Interviewer: How does a binder cover a greasy patch while satisfying the charged and polar groups around it? That is the problem at this site on a Roadblock/LC7 domain-containing protein from Bacteria candidate phyla.

The target is: MNGQFSTITFTDAQIAKLEKFLNDFYTQTNVIWSILITNSGHLLVQRGFTNSFDVLTIAALTCNIFNSTMELAHIIGERNFSELFQEGSRVSLYYTALDGNYLLVSLFDDRTIPGVVKVASGEFSKNVKNILRKI

The starting minibinder, of 85 residues, is: MNEYKVGIFSDDDELADEIAAEFMEKIKDLAEEIFYNPEFRAFTVFSNRSVDEIKDILLPIQKPGSEIQLKLPGGPHVRFIKKKN

Here is the predicted structure of the unmutated complex.
Amino acid sequence: MNGQFSTITFTDAQIAKLEKFLNDFYTQTNVIWSILITNSGHLLVQRGFTNSFDVLTIAALTCNIFNSTMELAHIIGERNFSELFQEGSRVSLYYTALDGNYLLVSLFDDRTIPGVVKVASGEFSKNVKNILRKI
Amino acid sequence: MNEYKVGIFSDDDELADEIAAEFMEKIKDLAEEIFYNPEFRAFTVFSNRSVDEIKDILLPIQKPGSEIQLKLPGGPHVRFIKKKN
């Protein structure tokens, strides 16, 4: 029997809820943009100013970055990392692991601060938990 | 005129509220304008006070189990972390 790929299936109502929660996150935090992605790099929802960015390539790259930190965690005896913060001179990236299978990745600048993004990401995680867990 | 961003963070909401209230009380007469977002306990402060003067206000009000973040004008943020006893 050949391997069978798992498919991610969300109803229209579930996608609408994910989009609404991401929009609330975006308006609360003043991030440049945020994306919700799978642990395989598939983009589920996005919000914010993404027109000048290759969001699909960013989703793949950020997924690979976070998966590499999980491999590192296993090597050094940590069960997992729940977040990653990359601070640049002009912009920063914040990653939040959601229930082990999804990532919220946010790009932001000096219109906000990392602590606000962290707190709001935690609230986003709580709000979407029941939607994401059923898969 | 400098623009400072200050955030007050703790798993203990009452502690974070206490620190935020104390900061507001101490900064209100030293700032030209203050914007406060109680949802995140985040301040935007416009003041002629120096970075060192803002730090001198923040350090004494920090409590164990809290983190205060200060965004410096034109630079990265500075974190003030005090662990629980």

Designer: All structures and binding outcomes here are computed estimates, not measurements. Binder F9 and F40 cover the target's hydrophobic stretch from I113 to A120, while binder K5, E39, Q69, K71 and H77 make the surrounding contacts.

Interviewer: What does K5N+F40I do to the binder?

Designer: It is expected to weaken binding. Strand residue K5 normally rests against target R111 and I113, and loop residue F40 against target Q28, V116, V119 and A120. The variant has no reliable placement, so its contacts are unknown.

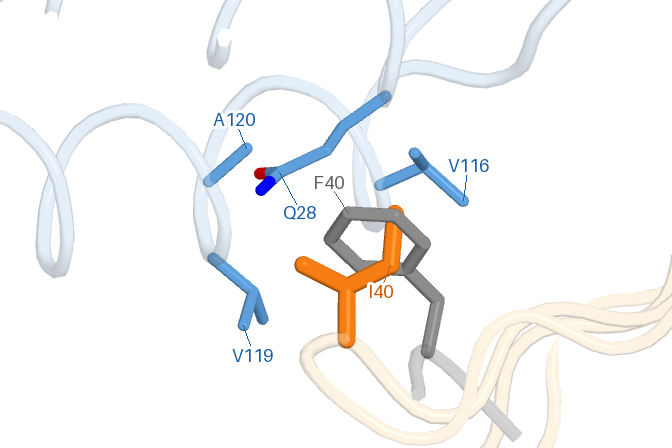
F40I beside target Q28, V116, V119 and A120, with the old side chain gray, the new one orange and target residues blue. Each close-up shows one of several predicted models, with close polar atoms joined by dashes; the text counts only contacts that most of the models share.

Interviewer: Back on the start, what about F9Y+K71R?

Designer: Binding is less likely, by the model, and the pose is uncertain. F9, on the first strand, lies against target I113, G115, V116 and V119, while binder K71 meets target D110. Burying tyrosine's hydroxyl may be costly, though the bulkier arginine could also matter.

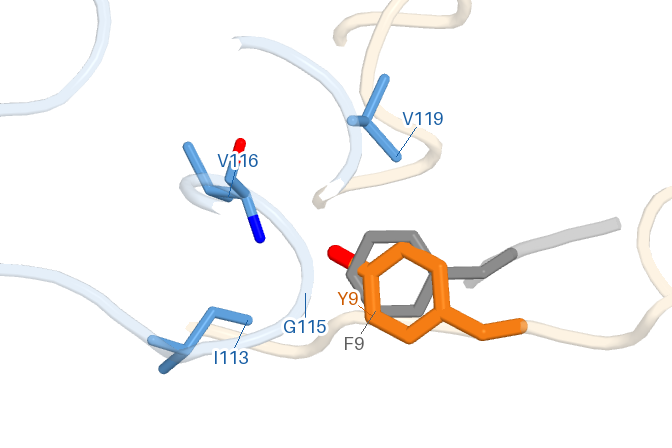
F9Y with target I113, G115, V116 and V119.

Interviewer: And F40M+Q69L?

Designer: A weaker binder is expected, with no dependable pose. Methionine replaces a flat ring with a flexible chain. On the fourth strand, leucine cannot supply Q69's hydrogen bond to the backbone of target G115.

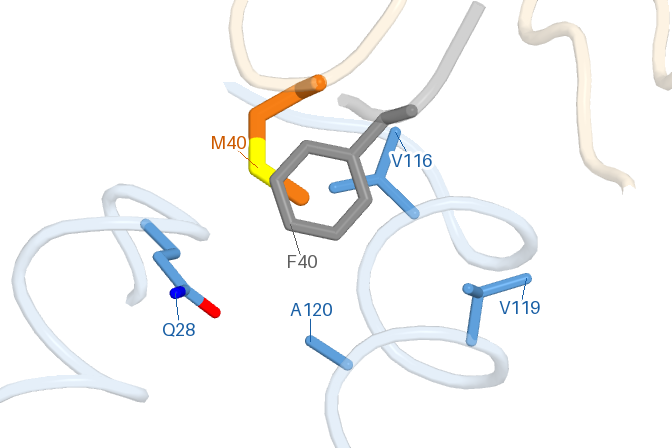
F40M with target Q28, V116, V119 and A120.

Interviewer: How does Q69N+H77R fare?

Designer: The model makes it less likely to bind and cannot place it firmly. Asparagine may be too short to reach target G115. Arginine may fit poorly where H77, on the fifth strand, touches target F85 and P114 and hydrogen-bonds to E87.

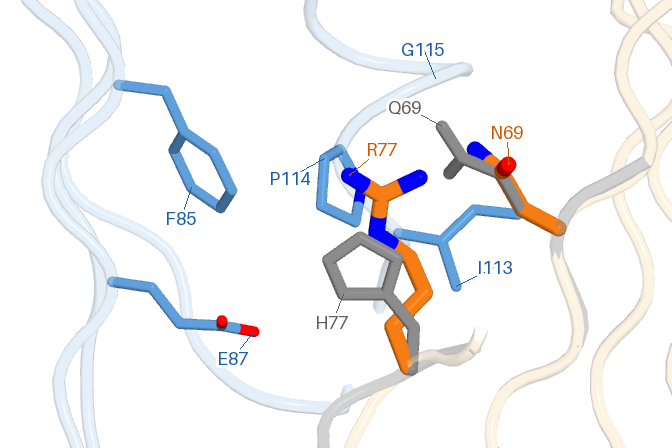
Q69N+H77R laid onto the earlier design's pose, near target F85, E87, P114 and G115.

Interviewer: What comes of I19A+F40Y?

Designer: Expected binding is about the same, so the start stays. Tyrosine preserves the ring's contacts and hydrogen-bonds to target Q28, while binder E39 loses its bond there, possibly an even trade. Position 19, in the binder's first helix, has no lasting target contact either way.

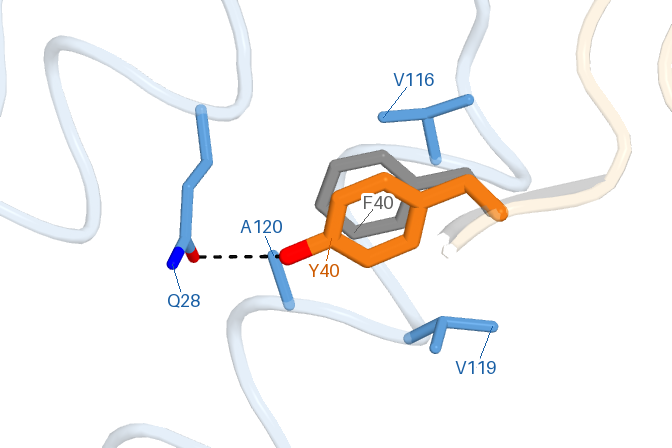
F40Y with target Q28, V116, V119 and A120.

Interviewer: What about F40I+K71T?

Designer: This is expected to be a weaker binder, and its pose is unresolved. Branched isoleucine may cover the target's valines less well than a ring, and threonine may fall short of target D110.

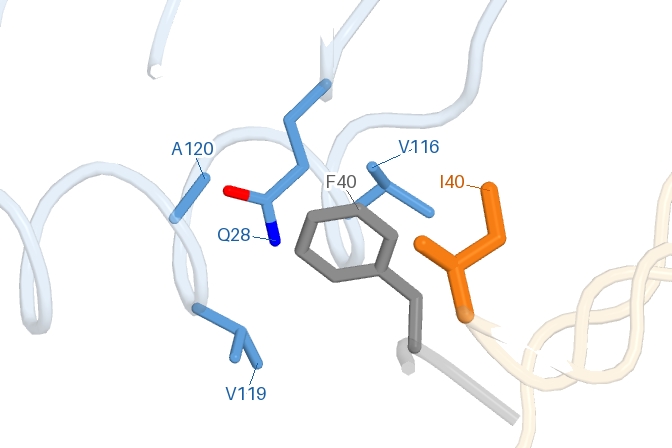
F40I with target Q28, V116, V119 and A120.

Interviewer: And G7W+H77A?

Designer: By the model, it is less likely to bind. G7, on the first strand, only grazes target I113, and tryptophan may not fit there. Alanine removes the histidine that bonds to target E87. No trustworthy pose tells these explanations apart.

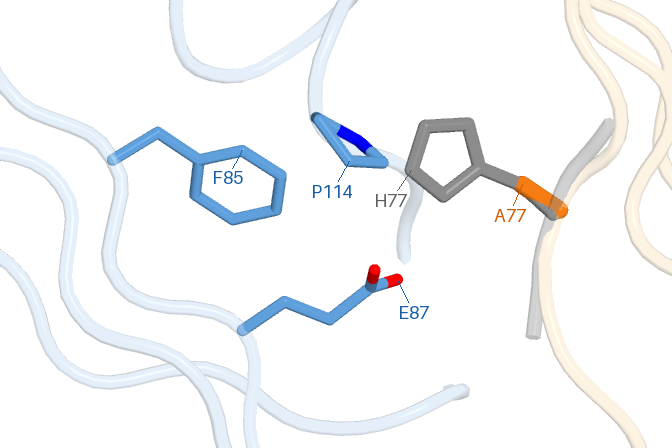
H77A laid onto the earlier design's pose, near target F85, E87 and P114.

Interviewer: What happens with P73V+H77L?

Designer: It is expected to be a far stronger binder, and becomes the best design so far. Loop residue P73 has no persistent contact, whereas valine rests against target D110, and the backbone of binder G74 gains a hydrogen bond to that aspartate. Leucine keeps target P114 but gives up F85 and E87. Removing proline may let the loop settle, and leucine may suit P114's nonpolar ring, but neither edit is tested alone.

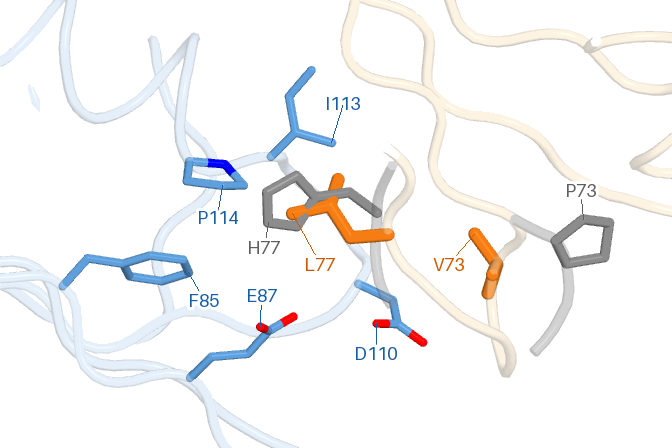
P73V+H77L with target F85, E87, D110 and P114.

Interviewer: With both carried forward, what does F40H+L77M do?

Designer: Binding becomes far less likely, by the model. Histidine keeps target Q28 and V116 but loses V119 and A120, suggesting that a polar ring covers this patch poorly. Methionine retains target P114 and adds I113, though it could still share the blame.

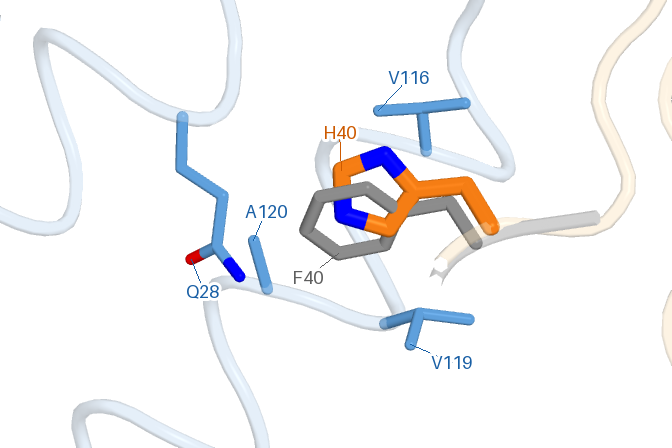
F40H with target Q28, V116, V119 and A120.

Interviewer: How about F9L+K71R?

Designer: A much weaker binder is expected. Leucine touches target G115 and K118, abandoning I113, V116 and V119. In the best design so far, K71 lies against target I113 and forms a salt bridge with D110. Arginine still touches D110 but trades the bridge for hydrogen bonds to the target backbone at D109 and T112. Either loss could matter.

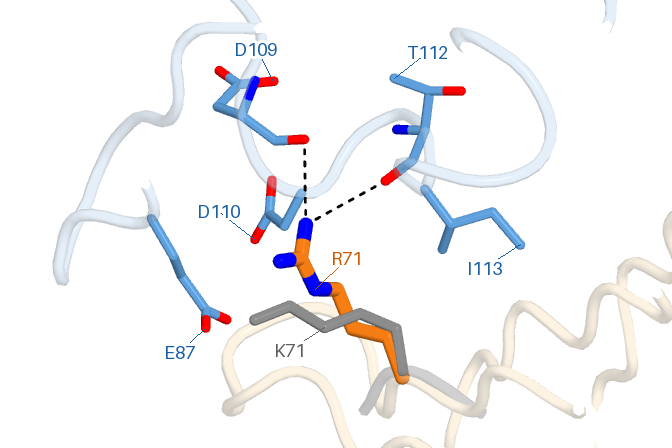
K71R with target D109, D110, T112 and I113.

Interviewer: And F9H+E39Y?

Designer: The model finds it much less likely to bind. Histidine retains only target G115, and loop position 39 switches its hydrogen bond from target Q28 to E123. Lost hydrophobic coverage is a plausible cause.

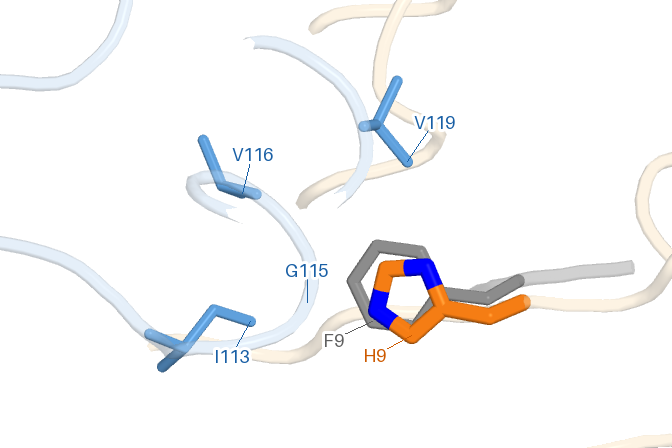
F9H with target I113, G115, V116 and V119.

Interviewer: Where does F9V+E39D land?

Designer: It is expected to be a far weaker binder, with no clear pose. Both side chains shrink, so valine may leave the hydrophobic patch uncovered and aspartate may miss target Q28.

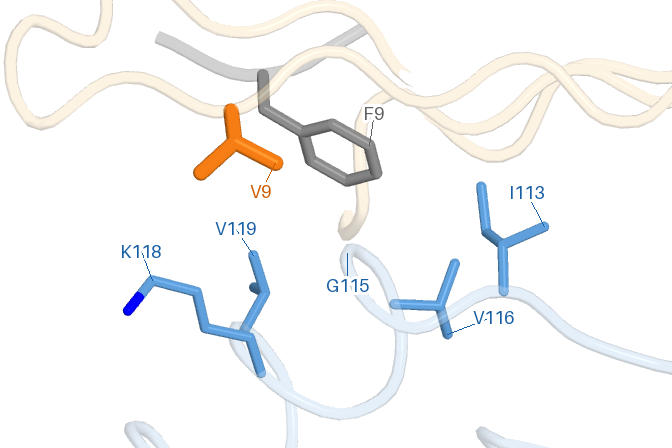
F9V with target I113, G115, V116 and V119.

Interviewer: What does the round with I8F+F40A show?

Designer: Weaker expected binding. Of the ring's contacts, alanine keeps only target V116. Binder position 8, on the first strand, makes no regular target contact before or after, so contacts cannot explain any part it plays.

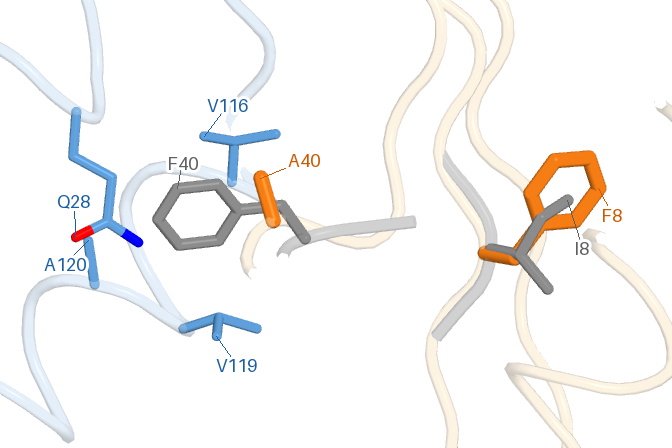
I8F+F40A with target Q28, V116, V119 and A120.

Interviewer: And G7S+F40Y?

Designer: That variant is far less likely to bind, by the model, and cannot be placed reliably. Tyrosine is tolerated in the round with I19A, so serine may be crowding target I113. The background differs, however, so that remains an inference.

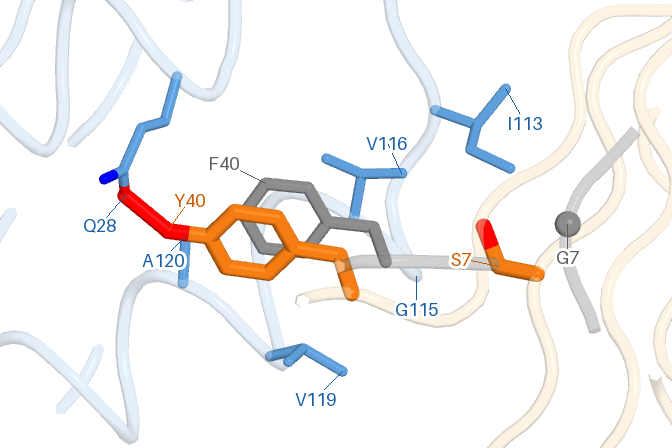
G7S+F40Y with target Q28, I113, V116 and V119.

Interviewer: What about E25K+E39K?

Designer: A stronger binder is expected, and both edits join the best design so far. K39 gives up glutamate's hydrogen bond to target Q28, but rests against that residue and forms a salt bridge with target E123. Helix position 25 has no sustained target contact in either form. The new charge pair is the likelier explanation, though E25K may contribute.

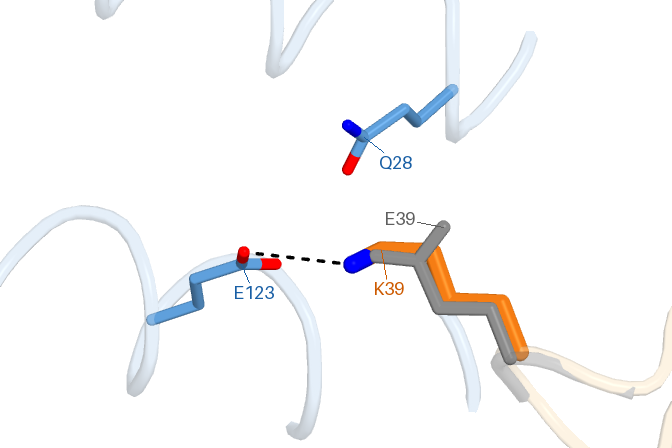
E39K with target Q28 and E123.

Interviewer: From there, how does Q69M+K71I fare?

Designer: By the model, binding is much less likely, and no convincing pose emerges. These nonpolar side chains cannot reproduce the hydrogen bond to target G115 or the salt bridge with target D110, which may explain the drop.

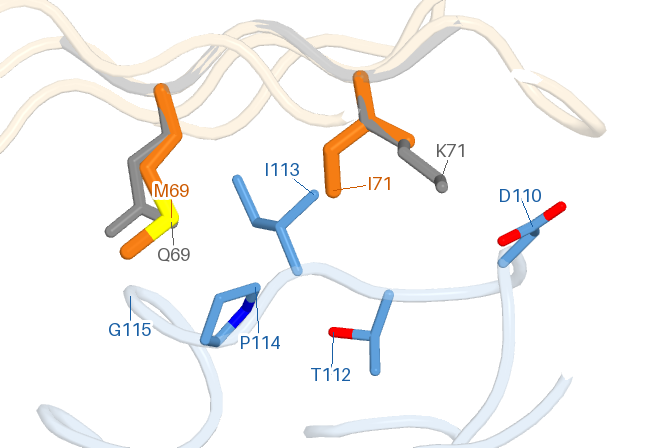
Q69M+K71I laid onto the earlier design's pose, near target D110, I113 and G115.

Interviewer: And Q69S+L77M?

Designer: It is expected to be a much weaker binder, again of uncertain placement. Serine may not reach the backbone of target G115, and flexible methionine may sit less snugly than leucine against target P114.

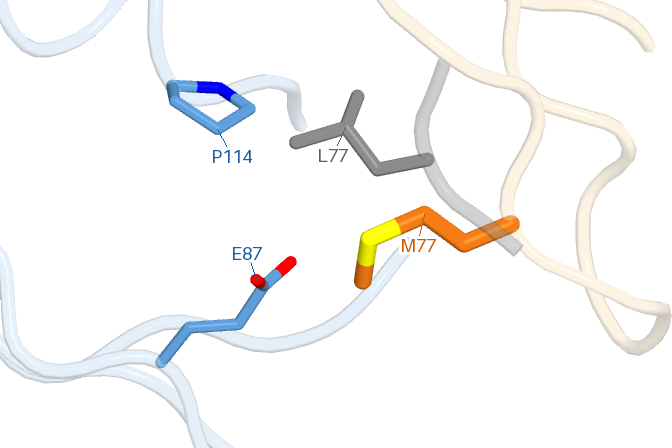
L77M with target E87 and P114.

Interviewer: Which design is best overall?

Designer: The one carrying E25K+E39K+P73V+H77L. It is expected to be a far stronger binder than the start, and its interface is predicted with confidence.

Its sequence is: MNEYKVGIFSDDDELADEIAAEFMKKIKDLAEEIFYNPKFRAFTVFSNRSVDEIKDILLPIQKPGSEIQLKLVGGPLVRFIKKKN

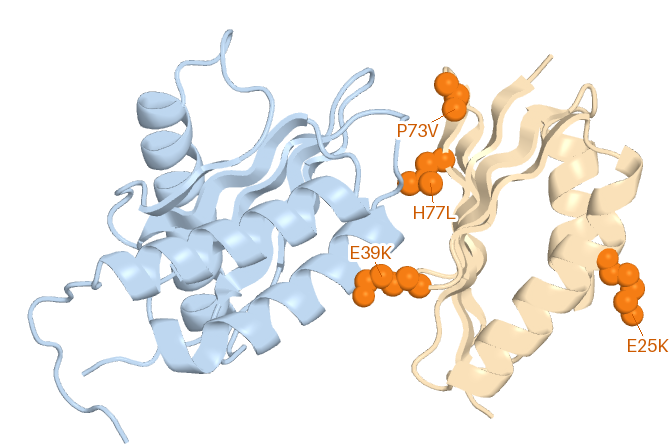
The whole final complex, with the target pale blue, the binder pale orange and side chains that differ from the start as orange spheres.

Interviewer: So what does this target want from a binder?

Designer: The predictions favor phenylalanines at binder positions 9 and 40, covering target I113, V116, V119 and A120. Around them, they favor lysines at binder 39 and 71 facing target E123 and D110, and glutamine at 69 reaching the backbone of target G115. Binder K5 lies along target R111 and I113, binder V73 and the G74 backbone engage target D110, and binder L77 meets target P114.

Because the edits come in pairs, single-position lessons are tentative. Still, the predictions argue against replacing binder F9, putting a nonaromatic residue or histidine at 40, enlarging G7, using methionine at 77, or giving up the reach and polar ends of Q69 and K71.